# Mutants of a minibinder against a MIP18 family-like protein

The target was a MIP18 family-like domain-containing protein from Metakinetoplastina.

Target sequence: MIDFYTAEDVFYELSTIRDPEKRSYTLADLGVVAQDRCSIEYDQYHSDSLAGDGGKSVSGAPTPKRIAVVTVVLKPTVQHCSLMALICLCVYAKLKEALPPRMCDWKIDIKLVDGSHLQQRELEKQISDKERVAAALENETLIMEMDRLMNPDAE

Starting binder sequence: GPEEEFRAAAEELVRLLKEMREAAERGMVPELEPSMFFARKMYKKLKSNPEVVANYLALKRAVRANQ

Computed backbone of the complex, before any changes:
């Protein structure tokens, strides 16, 4: 039985996303994602309960699930990549699809390698705004384009 | 009901995932690609089931190891 979700699992899920300009290359092929820039930090005080502890306390109030932070640091191929926001959304969406919801209360933290993009701060701010990201993921035209990048074996 | 339908679908997916993992372990990874697409779509709907999660991860790791 698999009890832990690992940084290698994170990297594997992201490694098949295709580059929006160079569609024959994956984000891993281009070094945009790398295993050593994927990490998971689990709440240390709940390490003995990986399936989550969202059960009720003795008082009947819900008990918080174990928290896990998935961090992915992306490296754009060029400092002025205009499609980096789309790549960040694909990474976010792929993780939301893959992460097992009952295991942990997952937090997704997407960053860029420091100095790797001219708009690094703005991109990181946009992808961290969960309401803005959720609204973007309701746009059917955007989702269709993202699906082509995230699921290239579905031709 | 809907809860029984979810459980039945999860059990069916778990059986498929186990068969696919065994095929991957025998080196039949290219033959799995159509099934991988289906499995991914079903996983998105059924990943609240812990057994589905465990078997899906085992499959993905087996595919990687046998590519």
């Amino acid at each position: 039985m698999i009890d832990f979700y690992t940084a290698e699992d994170v990297f594997y899920e992201l490694s098949t996303i295709r580059d929006p300009e160079k569609r024959s290359y994956t984000l891993a092929d281009l070094g945009v994602v790398a295993q050593d820039r994927c990490s998971i930090e689990y709440d240390q005080y709940h390490s003995d309960s990986l399936a989550g502890d969202g059960g009720k306390s003795v008082s009947g109030a819900p008990t918080p699930k174990r928290i896990a932070v998935v961090t992915v640091v992306l490296k754009p191929t060029v400092q002025h990549c205009s499609l980096m926001a789309l790549i960040c959304l694909c990474v976010y969406a792929k993780l939301k699809e893959a992460l097992p919801p009952r295991m942990c209360d997952w937090k997704i933290d997407i960053k860029l390698v420091d100095g790797s993009h001219l708009q690094q701060r703005e991109l990181e701010k946009q992808i961290s705004d969960k309401e803005r990201v959720a609204a973007a993921l309701e746009n059917e035209t955007l989702i269709m384009e993202m699906d082509r990048l995230m699921n290239p074996d579905a031709e | 009901g809907p809860e029984e339908e979810f459980r039945a679908a999860a059990e069916e997916l778990v059986r498929l995932l186990k068969e696919m993992r065994e095929a991957a372990e025998r080196g039949m990874v290219p033959e799995l690609e159509p099934s991988m697409f289906f499995a991914r779509k079903m996983y998105k709907k059924l990943k609240s089931n812990p057994e589905v999660v465990a078997n899906y991860l085992a499959l993905k790791r087996a595919v990687r190891a046998n590519q």

All structures and effects on binding described here were computed, not measured.

## Y43F

The first mutant, Y43F, removed a hydroxyl from helix 2 of the starting design, which served as the reference. Binder Y43 lay against target A98 and hydrogen-bonded to its backbone. Under this mutation, the interface was predicted to become weaker.

No reliable bound arrangement emerged for the mutant. Phenylalanine keeps the ring but cannot form the hydrogen bond, suggesting that the hydroxyl helped to position the binder. Y43 was retained.

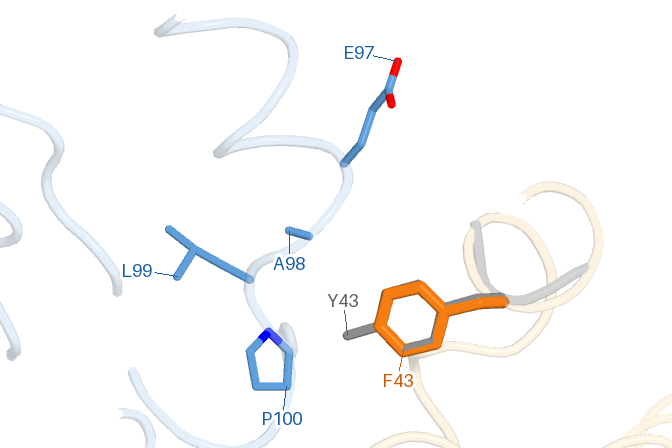
Y43F overlaid on the reference pose near target E97, A98, L99 and P100, with the old side chain gray, the new one orange and target residues blue. These views use one predicted model apiece and draw its polar contacts as dashes; the text follows the consensus of the predictions, so the two can differ.

## A54Q

A54Q lengthened a helix 3 residue that only grazed target M1 and I2. The mutant was expected to bind about as strongly as the reference. The glutamine found no lasting partner on the target, which probably explained the lack of effect, and A54 stayed.

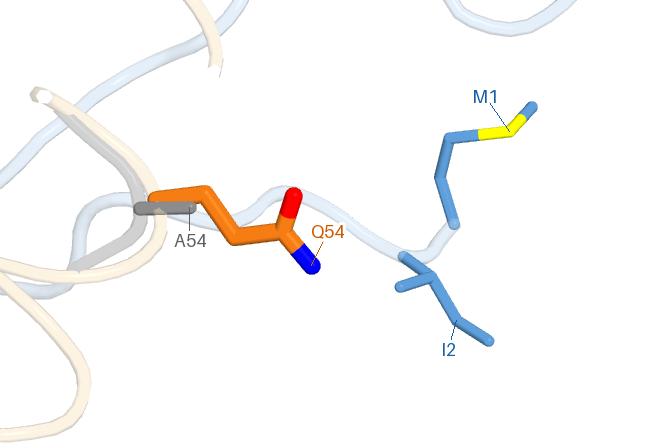
A54Q beside target M1 and I2.

## Q67D

Q67D placed an acid at the binder's last residue, a loop position in marginal contact with target Y12. Predicted binding deteriorated, and the mutation was dropped.

The complex could not be modelled with confidence. Repulsion from target E8, D9 and E13, which share a helix with Y12, was one possible cause.

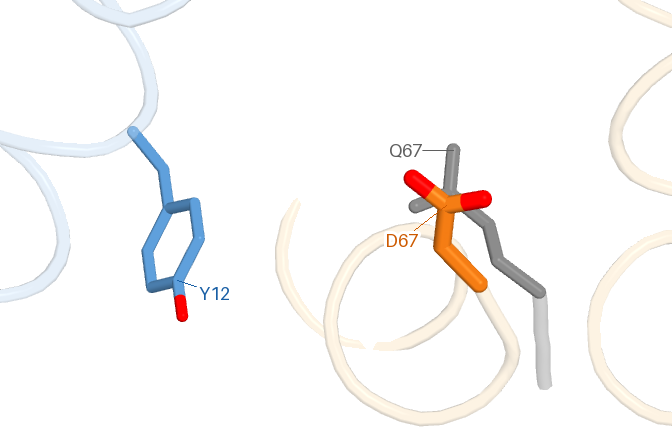
Q67D beside target Y12.

## L57F

L57F enlarged a helix 3 side chain that nestled against target I2, Y5 and D9. The modelled interface became weaker, so L57 was kept.

This mutant also lacked a dependable placement on the target. A rigid aromatic ring may have been too bulky for a space that accommodated leucine, even though both side chains are hydrophobic.

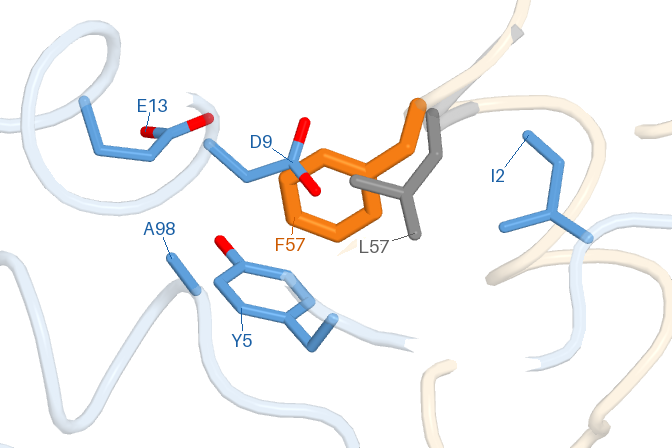
L57F overlaid on the reference pose among target I2, Y5, D9, E13 and A98.

## S48A

S48A removed the hydroxyl of a binder loop residue that brushed target P101 and R102. The mutant was predicted to bind about as strongly as before. Alanine made the same faint contacts, implying that the hydroxyl contributed little. The reference was unchanged.

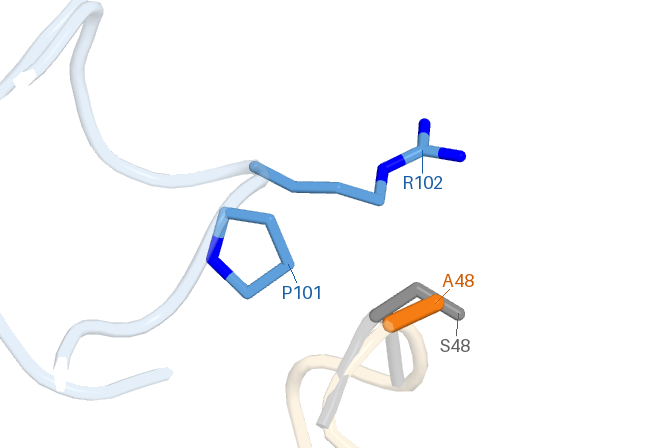
S48A beside target P101 and R102.

## F37I

F37I put a smaller, branched side chain in helix 2, where the phenylalanine had rested on target A154. Computed binding improved greatly, and the mutant became the reference.

I37 made only light contact with target D153, while binder R40 no longer sat close to the like-charged target K94. Removing the ring may have let helix 2 settle more favorably. Relief of charge repulsion was a less certain explanation, because R40 and K94 were close again in later references.

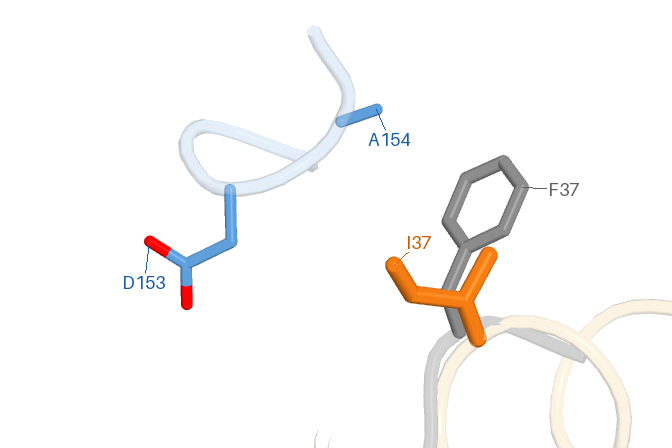
F37I beside target D153 and A154.

## E33K

On the F37I background, E33K reversed the charge of a helix 2 residue at the edge of target D153. The interface was predicted to become stronger, and the mutation was carried forward.

K33 formed no persistent contact with the target. The gain was therefore plausibly electrostatic: an acid near the target's acidic end, which includes D153 and E155, gave way to a base that could be attracted without forming a fixed salt bridge.

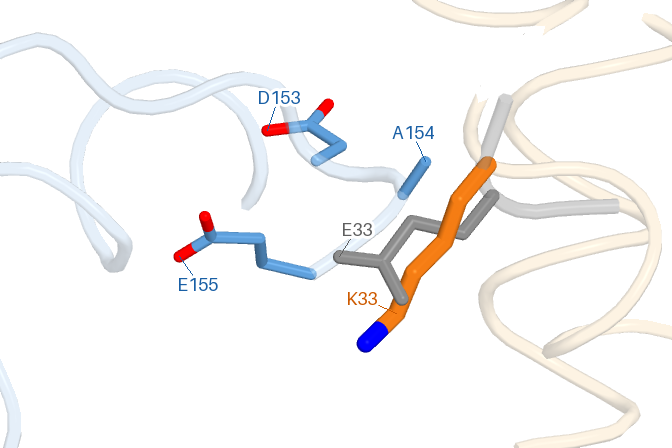
E33K near target D153, A154 and E155.

## S48E

With F37I and E33K in place, S48E introduced an acid at the loop position that skimmed target P101 and R102. The mutant was expected to bind about as strongly as the reference. E48 leaned on P101 but formed no salt bridge with R102, and the added contact apparently counted for little. S48 was retained.

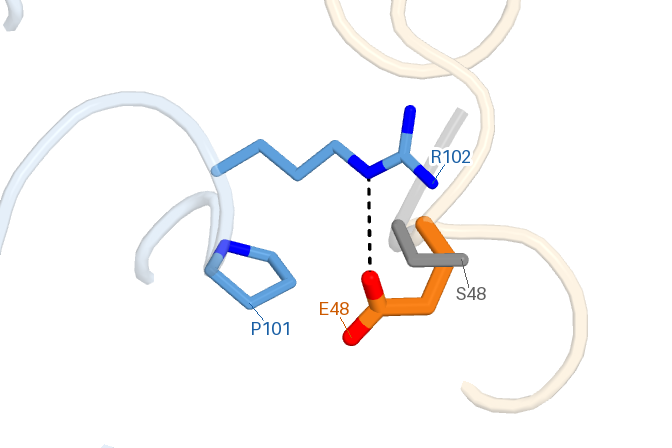
S48E beside target P101 and R102.

## V63Y

V63Y added an aromatic ring in helix 3, where valine had scarcely reached target Y12. Predicted binding remained comparable. The tyrosine's contact with Y12 was just as slight, suggesting that this position was poorly placed for ring stacking. The mutation was not kept.

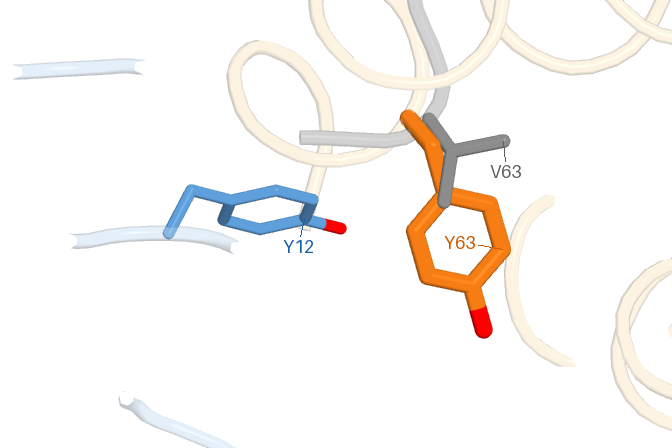
V63Y beside target Y12.

## K60Y

K60Y replaced a helix 3 lysine that lay along target Y12 and formed a salt bridge with target E13. The computed interface became much weaker, and K60 stayed.

The mutant's position on the target was too uncertain to assign contacts. Tyrosine could not preserve the salt bridge, and its ring may also have fitted against Y12 less readily than the flexible lysine chain.

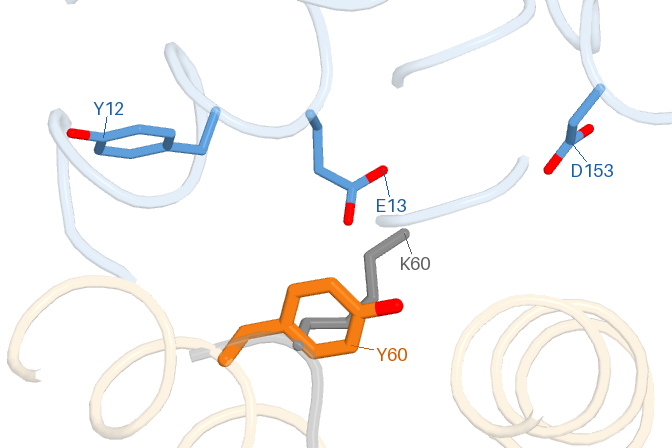
K60Y with target Y12, E13 and D153.

## Q67Y

Q67Y put an aromatic residue in place of the terminal glutamine, which lightly touched target Y12. This mutant was predicted to bind less strongly and was set aside.

Y67 held no stable contact with the target, and the contacts did not clearly explain the loss. Since both an acid and a neutral ring fared worse here, charge alone was an insufficient explanation. The glutamine amide may have offered Y12 a polar partner that neither replacement matched.

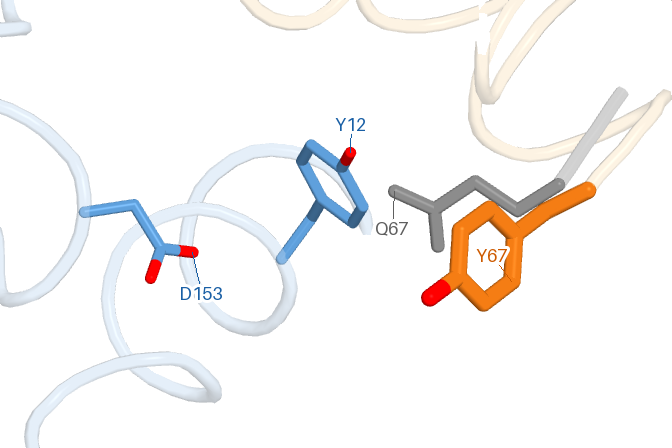
Q67Y with target Y12 and D153.

## P50D

P50D introduced an acid early in helix 3, where proline had made no consistent contact with the target. Modelled binding improved, and P50D joined F37I and E33K in the reference.

D50 lay against target R102 and formed a salt bridge with it. The gain probably came from this new charge pair, which extended the interface along the target loop containing P100 and P101.

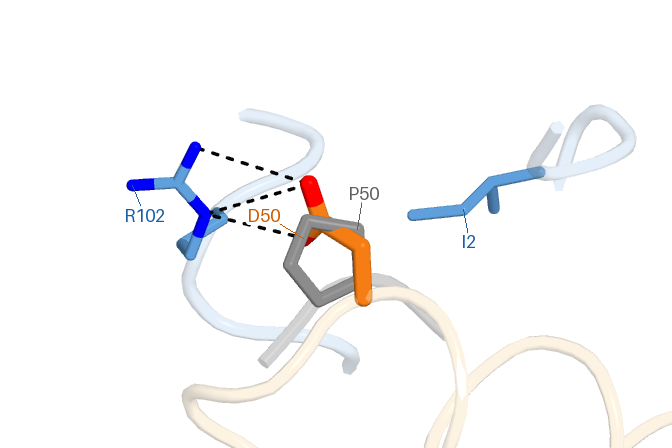
P50D with target I2 and R102.

## D50A

D50A removed the carboxylate that paired with target R102. Under this mutation, the interface was predicted to become much weaker, so D50 was kept.

A50 had no lasting target contact, supporting the inference that the benefit of aspartate came from its salt bridge more than from the removal of proline. The close approach of binder R40 to target K94 also disappeared, but any relief of repulsion evidently did not compensate.

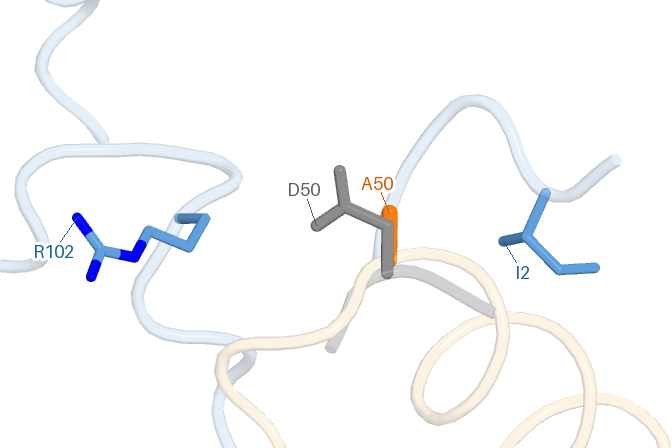
D50A with target I2 and R102.

## S48Q

S48Q placed a longer, neutral side chain at the loop serine bordering target P101 and R102. The mutant was expected to bind about as strongly as the reference, which was left unchanged.

Like glutamate, glutamine rested on P101 without evident benefit. The similar results for serine, alanine, glutamate and glutamine suggested a tolerant position on the rim of the interface.

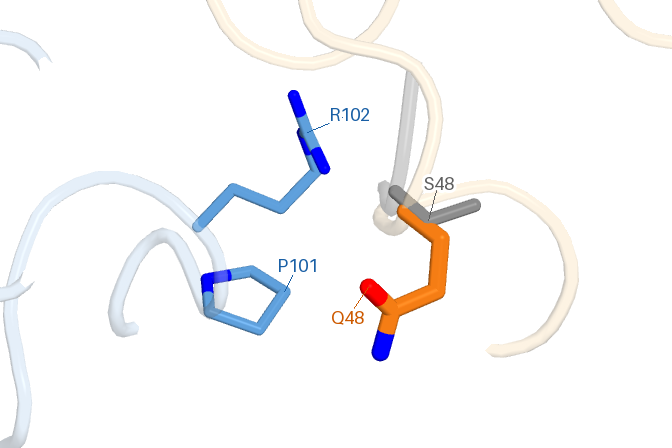
S48Q beside target P101 and R102.

## D50I

D50I substituted a branched hydrophobic residue for the aspartate bridged to target R102. Predicted binding deteriorated sharply, and D50 again stayed.

No trustworthy model of the complex was obtained. Alanine and isoleucine differ in size but both lack the negative charge, so loss of the R102 pairing was the simplest shared explanation.

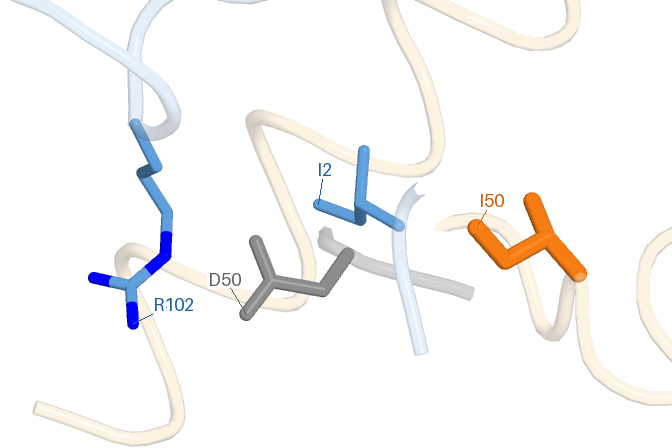
D50I overlaid on the reference pose with target I2 and R102.

## R64W

R64W replaced a helix 3 arginine that pressed against target E8 and Y12 and formed salt bridges with target E8 and D9. The modelled interface became weaker, and R64 was retained.

W64 hydrogen-bonded to target Y12 and contacted both Y12 and S15. However, the two salt bridges were gone, as was the contact of binder I37 with target D153. The new aromatic contacts seemingly could not replace charge pairing on this acidic surface.

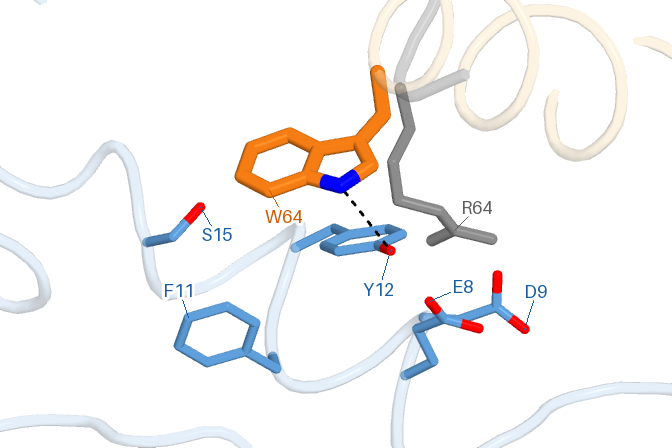
R64W among target E8, D9, F11, Y12 and S15.

## E33K, F37I and P50D together

The best design carried E33K, F37I and P50D. It was predicted to bind far more strongly than the starting design, and its interface was modelled with confidence.

Final binder sequence: GPEEEFRAAAEELVRLLKEMREAAERGMVPELKPSMIFARKMYKKLKSNDEVVANYLALKRAVRANQ

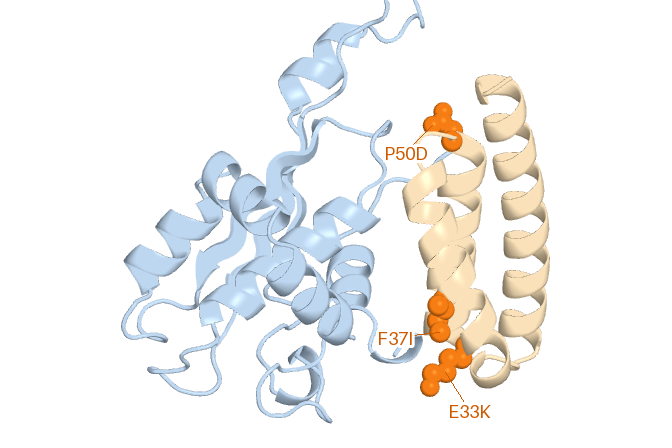
The final complex, with the target pale blue, the binder pale orange and the side chains changed by E33K, F37I and P50D as orange spheres.

## What the predictions favored

The predictions favored a binder whose charges complemented each part of the target. On helix 3, basic K60, R61 and R64 paired with the target's acidic E8, D9 and E13, whereas position 50 called for an acid facing target R102. On helix 2, lysine was preferred to glutamate at position 33, near target D153.

Between these charged sites, shape and hydrogen bonding appeared to matter. Aliphatic side chains were favored over phenylalanine at binder I37, against target D153 and A154, and at binder L57, against target Y5 and D9. Tyrosine was favored at position 43, where it bonded to the backbone of target A98, and glutamine at position 67, where it bonded to target Y12 in the final model.

Several other binder residues made contacts but, like R61, were never mutated, so their importance was inferred from structure alone. R40 formed salt bridges with target E97 and D147 and a hydrogen bond with N151. K44 lay against target E97, K47 bonded to the backbone of target K96 and E97, and V53 supplied hydrophobic contact with target I2 and P100.

The changes to avoid, according to the predictions, were above all the loss of the acid at position 50 and the exchange of K60 for tyrosine. Phenylalanine at 37, 43 or 57, tryptophan at 64, and aspartate or tyrosine at 67 were also disfavored. Positions 48, 54 and 63 tolerated the substitutions tried but offered no predicted gain.